# An antibody Fv against ferrous iron transport protein A

The target was ferrous iron transport protein A from Candidatus Methanomassiliicoccus intestinalis.

Target sequence: MGDTMLLSMAESGENVEIKRISGKDETRRHLAGMGFIEGQRVTVISELAGGLILEIRGARIAIDRGMANRIVCE

Starting Fv, with its residues marked HC (heavy chain) or LC (light chain) and numbered sequentially along each: VH: QVQLQESGPGLVKPSETLSLTCAVSGYSMNPDDFWGWIRQPPGKGLEWIGSIFGLRRTKYNPSLKSRVTISVDTSKNQFSLKLSSVTAADTAVYYCAGGSLDDKTFLNWGQGTLVTVSS VL: QSVLTQPPSVSAAPGQKVTISCSGSSSNIGNNPVSWYQQLPGTAPKRLIYDDDERLSGIPDRFSGSKSGTSATLGITGLQTGDEADYYCGTFDNNKFTVFGGGTKLEIK

Predicted structure:
């Protein structure tokens, strides 16, 4: 039984693996360029109004909830 | 062919709990999908009630959140709706539906079932 | 009040063309894929368009979708009497999750 979700649905402290980025626009390309690619692990550090603080490849980055909704993870 | 079918009582008394089940056939429910409930009062538009994403994460319409529970039983390939403390305003056709996490909108819909709240 | 705004009705003659607008915000249409649904009288909604402009298999190419900014549009050309239905836009809202427009009744006259 998997627990696949949109990244926006992950809670603080969860470590998830990127499965794919949805969509076909420039936002998708931007996210891929930031390292959101299949197989990459990401930790949710905190939830803020309108977005998430994440740790990816040892760096902390912020993404808004719309960007997080483009990311399917498990 | 994926088919969804709603079942449950068509008449519910005020203050009681509306309870519906959606049976999914022709497709095994899996984590890449989401499943949800939408209602439509007679002559009115569509209102999303809530969904379960990836078989684990539930989200609800904020206006209904305190009264709604959606659950899934993967062994039966079914999911359900409970809406507590109903009033006449909850009279509607209730649809179950499913979709993909990728496009986040519903693709497959049940035929709908009318639930009337009346004393 | 629906989160997404659609005109309540549109009408046109057989063979003509209509567009149906759907107005939202950056938290929904602006950042999330839009779908369009046809609801024939007495039936469940049927998805015609997804991902802003992609037709489902079996949907005639006289149905088209587009999006600009925070607005989406369904176009229907070569109108037939069987197209008389209610049409809904739907999308994901970053804060409210699934949202629909109020619906547009298409009358063929």
């Amino acid at each position: 039984m998997g627990d696949t979700m949109l990244l926006s649905m992950a809670e603080s402290g969860e470590n998830v693996e990127i499965k794919r980025i949805s969509g076909k626009d420039e936002t998708r390309r931007h996210l891929a360029g930031m390292g959101f690619i299949e197989g990459q692990r990401v930790t949710v550090i905190s939830e803020l109004a309108g977005g998430l603080i994440l740790e990816i490849r040892g760096a902390r980055i912020a993404i808004d909830r719309g960007m997080a909704n483009r990311i399917v993870c498990e | 062919q994926v088919q969804l079918q709603e079942s449950g009582p068509g008449l519910v008394k005020p203050s009681e709990t509306l309870s519906l089940t959606c049976a999914v056939s022709g497709y095994s429910m899996n984590p890449d999908d989401f499943w949800g409930w939408i209602r439509q009062p007679p002559g009115k538009g569509l209102e999303w009630i809530g969904s379960i994403f990836g078989l684990r994460r539930t989200k609800y319409n904020p206006s209904l959140k305190s009264r709604v529970t959606i659950s899934v039983d993967t062994s039966k390939n079914q999911f359900s709706l409970k809406l507590s403390s109903v009033t006449a305003a909850d009279t509607a056709v209730y649809y179950c539906a499913g979709g993909s996490l990728d496009d986040k909108t519903f693709l497959n819909w049940g035929q709908g079932t009318l639930v009337t709240v009346s004393s | 009040q629906s989160v997404l705004t659609q005109p309540p009705s549109v009408s046109a003659a057989p063979g003509q063309k209509v567009t149906i607008s759907c107005s939202g915000s950056s938290s929904n249409i602006g950042n999330n894929p839009v779908s369009w649904y046809q609801q024939l009288p007495g039936t469940a909604p049927k998805r015609l368009i997804y991902d802003d402009d992609e037709r489902l298999s079996g949907i005639p190419d006289r149905f088209s979708g587009s999006k600009s900014g925070t607005s989406a549009t369904l176009g229907i050309t070569g109108l037939q009497t069987g197209d008389e239905a209610d049409y809904y836009c739907g999308t994901f809202d970053n804060n409210k999750f699934t949202v629909f427009g109020g619906g547009t009744k298409l009358e063929i006259k």

All structures and binding changes here were computed, and none was checked by measurement.

## The target's N-terminal stretch and Arg70

The first variant had tyrosine in place of HC Gly54, alanine in place of HC Leu101 and glycine in place of LC Asn32. It ranked far lower than the starting design, our first baseline. No reliable complex emerged, leaving only the old contacts as clues. HC Gly54 had sat close to target Gly2, Asp3 and Thr4, perhaps with no room for a ring, and alanine was probably too short to match leucine's packing on Thr4, Met5 and Val72.

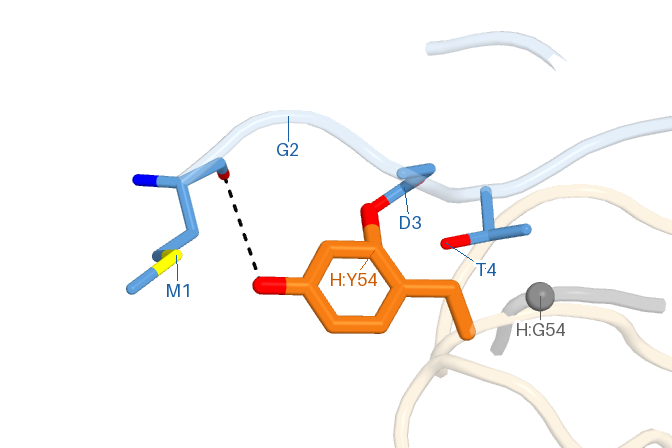
Tyrosine in place of HC Gly54 near target Gly2, Asp3 and Thr4, with the old side chain gray, the new one orange and the target blue. These views use one predicted model apiece and draw its polar contacts as dashes; the text goes by what most predictions agree on, which may be fewer bonds.

Next came isoleucine in place of HC Arg57 and histidine in place of LC Asn94. Predicted affinity fell. Both positions kept their packing but lost polar contacts: arginine's salt bridge to target Glu14 and hydrogen bond to the Met9 backbone, and asparagine's hydrogen bond to Asn69. Packing alone apparently was not enough.

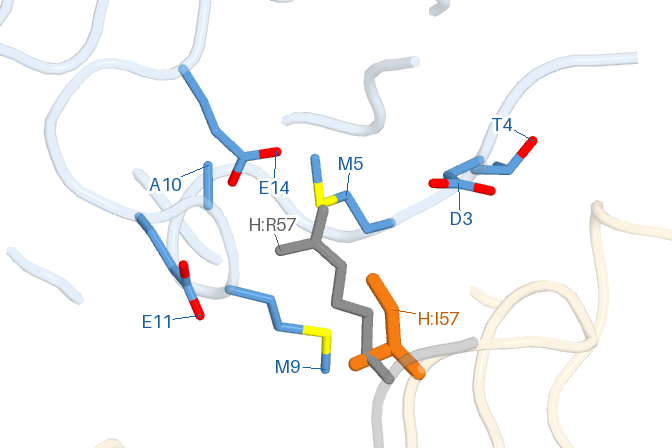
Isoleucine in place of HC Arg57, with target Met5, Met9 and Glu14.

With glycine in place of LC Pro33, predicted affinity rose, and this variant became the baseline. Proline had made no lasting contact, and glycine only grazed target Arg70. But LC Asp51 gained a salt bridge to Arg70 and a backbone hydrogen bond to Lys24. Removing the rigid ring may have given these groups room to meet.

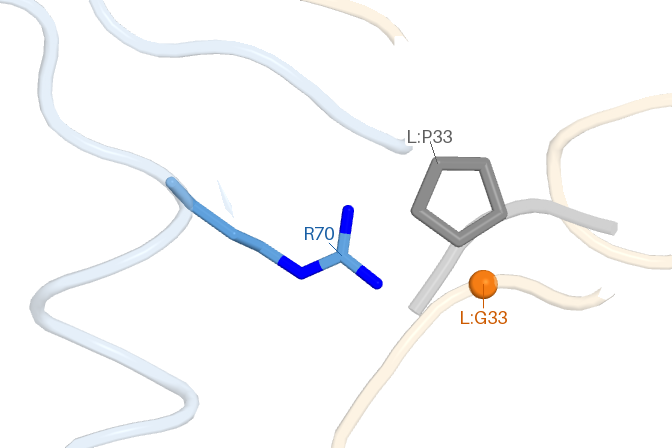
Glycine in place of LC Pro33, beside target Arg70.

## Around Arg20, Val72 and Asn69

Glutamate in place of HC Asp32, valine in place of HC Asp102 and aspartate in place of LC Phe92 together ranked far lower. Glutamate kept the salt bridge to target Arg20 but lost the one to Lys19. Uncharged valine gave up the other bridge to Arg20, along with the contacts to Ser22. LC Asp92 paired with Arg65 but no longer covered hydrophobic Leu6. Any of these losses could have mattered.

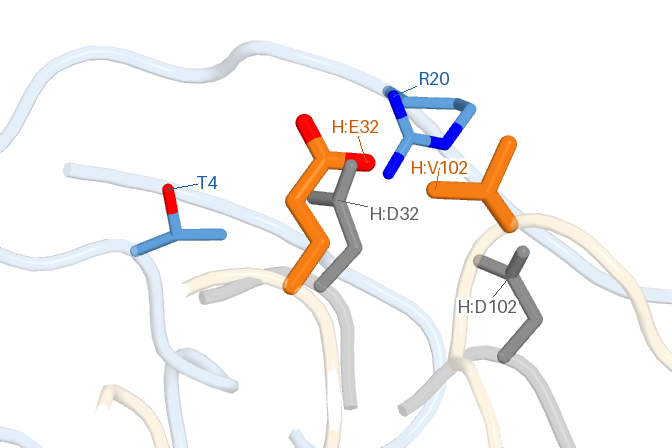
Valine in place of HC Asp102 and glutamate in place of HC Asp32 near target Thr4 and Arg20, with the old binder laid onto the new pose.

The next variant carried proline in place of HC Leu101, aspartate in place of LC Asn32 and leucine in place of LC Asp53. It ranked lower. Proline still packed against target Thr4 but let go of Met5 and Val72, while the LC substitutions removed a hydrogen bond to Asn69 and a salt bridge to Lys24. New hydrogen bonds to Thr4 seemingly could not compensate.

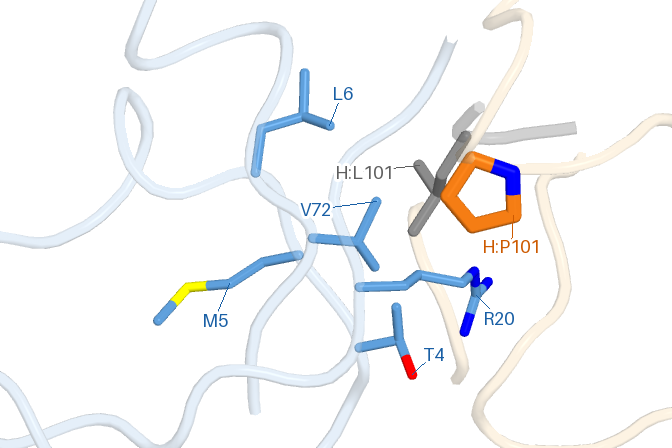
Proline in place of HC Leu101, among target Thr4, Met5 and Val72.

With asparagine in place of HC Gly54, tyrosine in place of LC Asn31 and glutamine in place of LC Phe92, predicted affinity fell sharply. The modelled complex was too uncertain to interpret. One plausible cost was trading the ring that had lain against target Leu6 and Asn69 for a polar amide.

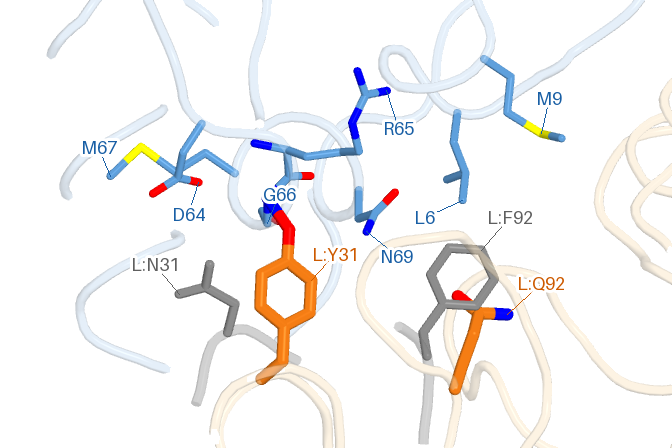
Tyrosine in place of LC Asn31 and glutamine in place of LC Phe92, with target Leu6, Gly66 and Asn69.

Valine in place of HC Arg56, paired with isoleucine in place of HC Leu101, ranked lower. Valine stayed against target Asp3 but could not form arginine's salt bridge, and isoleucine exchanged Met5 for Leu6. Elsewhere, HC Asp102 lost its hydrogen bond to Ser22 and LC Asp51 its bridge to Arg70, so the cost may have been spread across the interface.

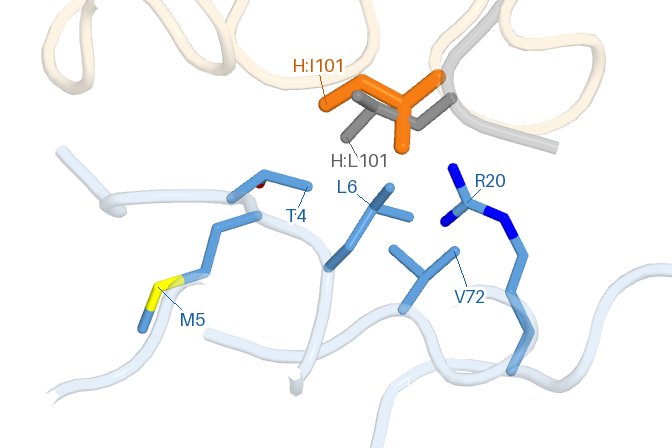
Isoleucine in place of HC Leu101, with target Thr4, Met5, Leu6 and Val72.

## The Met9 patch and the Arg65 helix

Then came tyrosine in place of both HC Arg57 and LC Gly33, and predicted affinity fell. LC Tyr33 made new contacts with target Gly23, Lys24 and Arg70, but the bridge from LC Asp51 to Arg70 disappeared. So did the bridges from HC Arg57 to Asp3 and Glu14. Neutral rings seemed a poor exchange for those charge pairs.

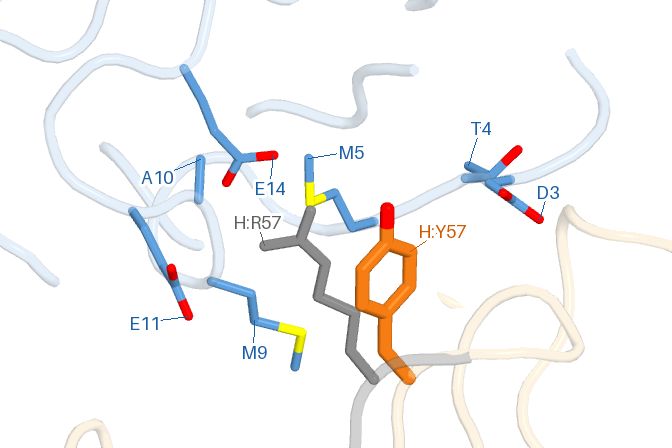
Tyrosine in place of HC Arg57, near target Asp3, Met5 and Glu14.

Another variant combined valine in place of HC Arg56, tyrosine in place of HC Lys59 and aspartate in place of LC Asn94. It ranked higher, and all three substitutions entered the baseline. Valine hardly touched target Asp3, while tyrosine took over lysine's packing on Met9, offering the aromatic face that methionine often favors. Aspartate stayed against Arg65, where a negative charge should be welcome, and bonded to the Gly66 backbone instead of Asn69. Nearby, LC Asp93 and LC Lys96 gained hydrogen bonds to Asn69 and Ser8, respectively. This comparison could not divide the credit.

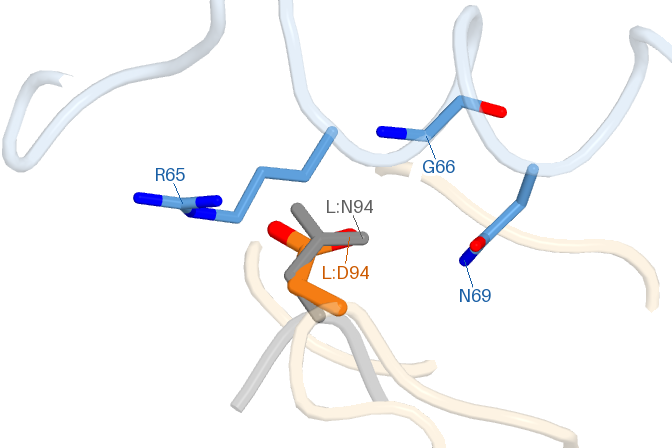
Aspartate in place of LC Asn94, with target Arg65, Gly66 and Asn69.

Proline in place of LC Gly33 and asparagine in place of LC Asp94 restored two starting residues. Predicted affinity fell steeply. Asparagine returned to target Asn69, and the new hydrogen bonds from LC Asp93 and LC Lys96 vanished. Proline, like glycine, only skimmed Arg70. LC Asp94 may have helped arrange its loop, although proline's share of the loss was unknown.

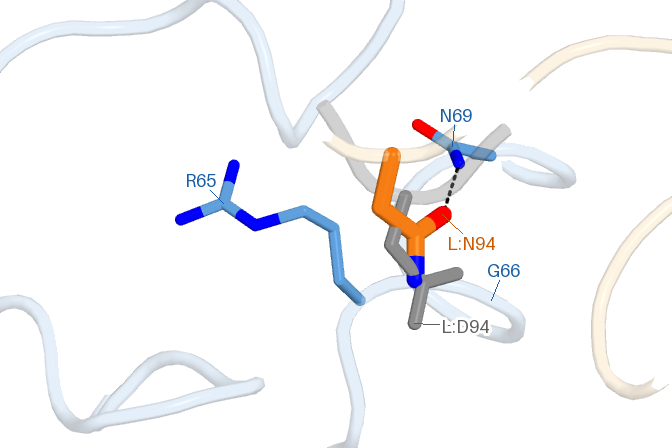
Asparagine in place of LC Asp94, beside target Arg65, Gly66 and Asn69.

Serine in place of HC Tyr59, on its own, ranked lower. The short side chain did not reach target Met9, and HC Arg57 also stopped packing there, though it regained its bond to the Met9 backbone. This single substitution suggested that covering the methionine mattered.

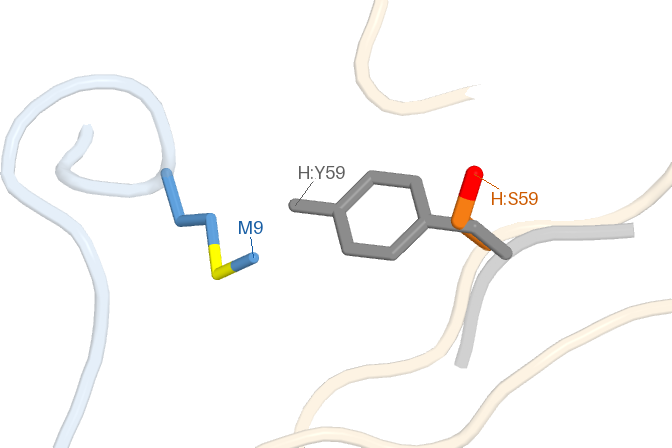
Serine in place of HC Tyr59, next to target Met9.

## The HC CDR3 loop

With valine in place of HC Leu101, aspartate in place of LC Glu54 and methionine in place of LC Phe92, predicted affinity fell. Both LC positions kept their partners. Valine, a carbon smaller than leucine, held target Val72 but lost Thr4 and Met5, making short reach a plausible cause.

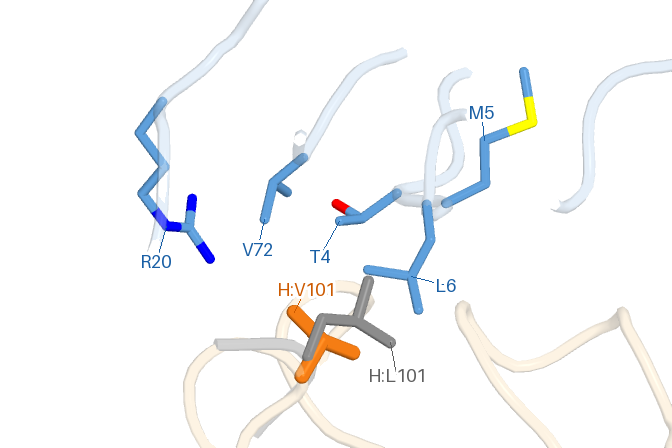
Valine in place of HC Leu101, among target Thr4, Met5 and Val72.

Isoleucine in place of HC Leu101 appeared again, now with alanine in place of LC Phe97. The variant ranked higher and became the baseline. This time isoleucine added target Leu6 while keeping Thr4, Met5 and Val72, and HC Asp32 gained a hydrogen bond to Thr4. Neither residue at LC position 97 made steady contact, so its role went unexplained. Isoleucine's fit seemed to depend on the surrounding sequence.

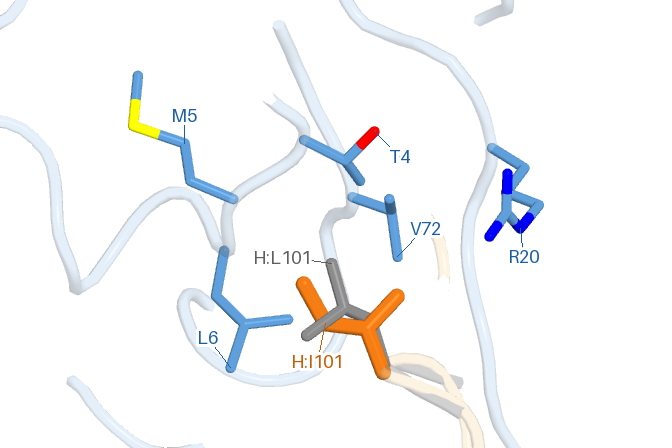
Isoleucine in place of HC Leu101, near target Thr4, Met5, Leu6 and Val72.

Glycine in place of HC Asp102, with glutamine in place of LC Asp93, ranked far lower. Glycine preserved the backbone hydrogen bond to target Ser22 but had no side chain to pair with Arg20. Glutamine lost the backbone hydrogen bond to Asn69. Removing two negative charges probably suited this basic surface poorly.

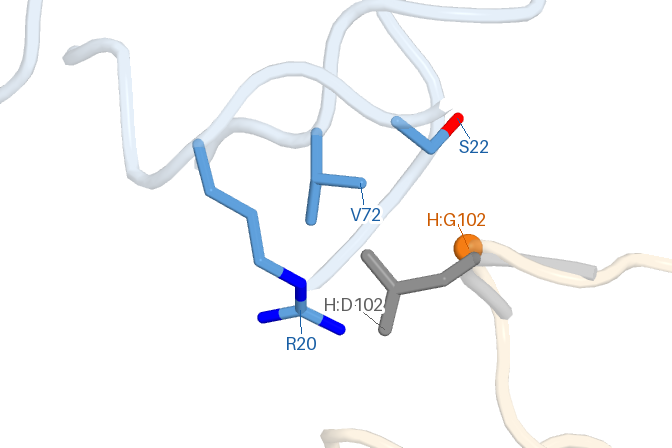
Glycine in place of HC Asp102, with target Arg20 and Ser22.

## The LC loops along Leu6 and Asn69

Next were leucine in place of LC Phe92 and asparagine in place of LC Asp94. Predicted affinity fell a long way. Leucine only brushed target Leu6 and Asn69, where phenylalanine had packed, so being hydrophobic was apparently not enough to fill that spot. Asparagine remained against Arg65 but lacked the bond to the Gly66 backbone.

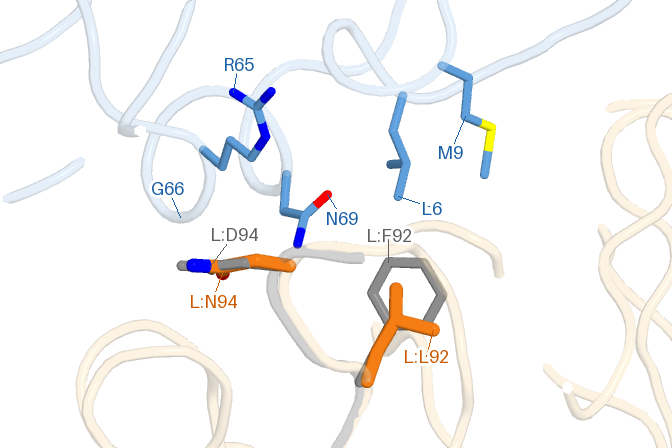
Asparagine in place of LC Asp94 and leucine in place of LC Phe92, with target Leu6, Arg65, Gly66 and Asn69.

A variant with lysine in place of HC Phe53, tyrosine in place of LC Asn31 and methionine in place of LC Phe92 ranked far lower. It gave no trustworthy complex, as had happened with the other variant carrying LC Tyr31. That bulky ring may have fitted badly, or lysine's charge may have been unwelcome beside target Met9.

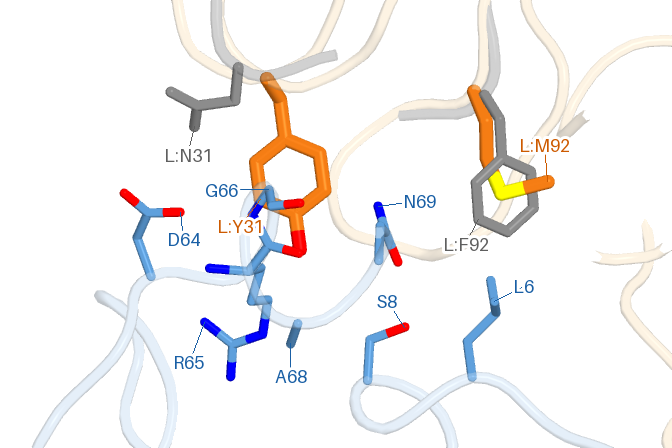
Tyrosine in place of LC Asn31 and methionine in place of LC Phe92 near target Leu6, Gly66 and Asn69, with the variant laid onto the earlier design's pose.

With leucine in place of both HC Phe53 and HC Ile101, and histidine in place of LC Asn32, predicted affinity fell sharply. HC Leu53 still met target Met9, but HC Leu101 missed Val72. Histidine rested against Asn69 without asparagine's hydrogen bond, and HC Lys104 and LC Asp93 lost contacts there too. Disturbing that shared network may have been costly.

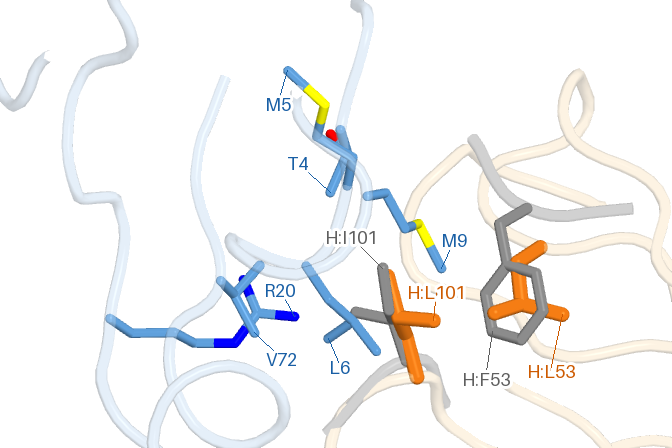
Leucine in place of HC Ile101 and of HC Phe53, with target Met5, Leu6, Met9 and Val72.

Leucine in place of LC Asp51, together with tryptophan in place of LC Lys96, ranked far lower. Tryptophan spread across target Ser8, Met9 and Arg65, but leucine forfeited the salt bridges to Lys24 and Arg70, and contacts with Asn69 again thinned. The broader packing apparently did not repay the polar losses.

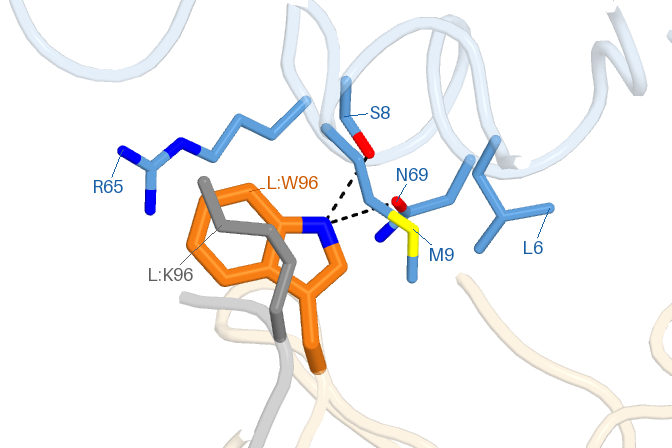
Tryptophan in place of LC Lys96, near target Ser8, Met9 and Arg65.

## The whole interface

The best design was the last baseline, which ranked far higher than the start and had a confidently predicted interface. It carried valine in place of HC Arg56, tyrosine in place of HC Lys59, isoleucine in place of HC Leu101, glycine in place of LC Pro33, aspartate in place of LC Asn94 and alanine in place of LC Phe97.

Final sequence: VH: QVQLQESGPGLVKPSETLSLTCAVSGYSMNPDDFWGWIRQPPGKGLEWIGSIFGLVRTYYNPSLKSRVTISVDTSKNQFSLKLSSVTAADTAVYYCAGGSIDDKTFLNWGQGTLVTVSS VL: QSVLTQPPSVSAAPGQKVTISCSGSSSNIGNNGVSWYQQLPGTAPKRLIYDDDERLSGIPDRFSGSKSGTSATLGITGLQTGDEADYYCGTFDDNKATVFGGGTKLEIK

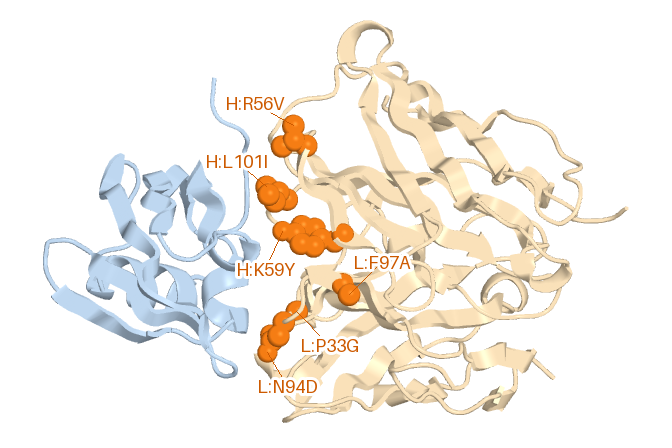
The final complex, with the target pale blue, the binder pale orange and the side chains that differ from the start as orange spheres.

So what did this target want? The predictions favored acidic side chains facing its basic ones: HC Asp32 and HC Asp102 around Lys19 and Arg20, LC Asp51 between Lys24 and Arg70, LC Asp53 and LC Glu54 at Lys24, and LC Asp94 beside Arg65. HC Arg57 supplied the opposite charge for Asp3.

They also favored well-fitted hydrophobic cover, with HC Ile101 spanning Thr4, Met5, Leu6 and Val72, the rings of HC Phe53 and HC Tyr59 on Met9, and LC Phe92 on Leu6. Near Asn69 and Arg70, they preferred compact residues: the hydrogen-bonding LC Asn31 and LC Asn32, followed by LC Gly33.

Most substitutions came in groups, so the evidence was cleanest for LC Gly33 and HC Tyr59. With that caution, the predictions argued against removing the acids at HC 102 and LC 51, shrinking the side chains at HC 59, HC 101 and LC 92, or adding bulk at HC 54, LC 31 and LC 33.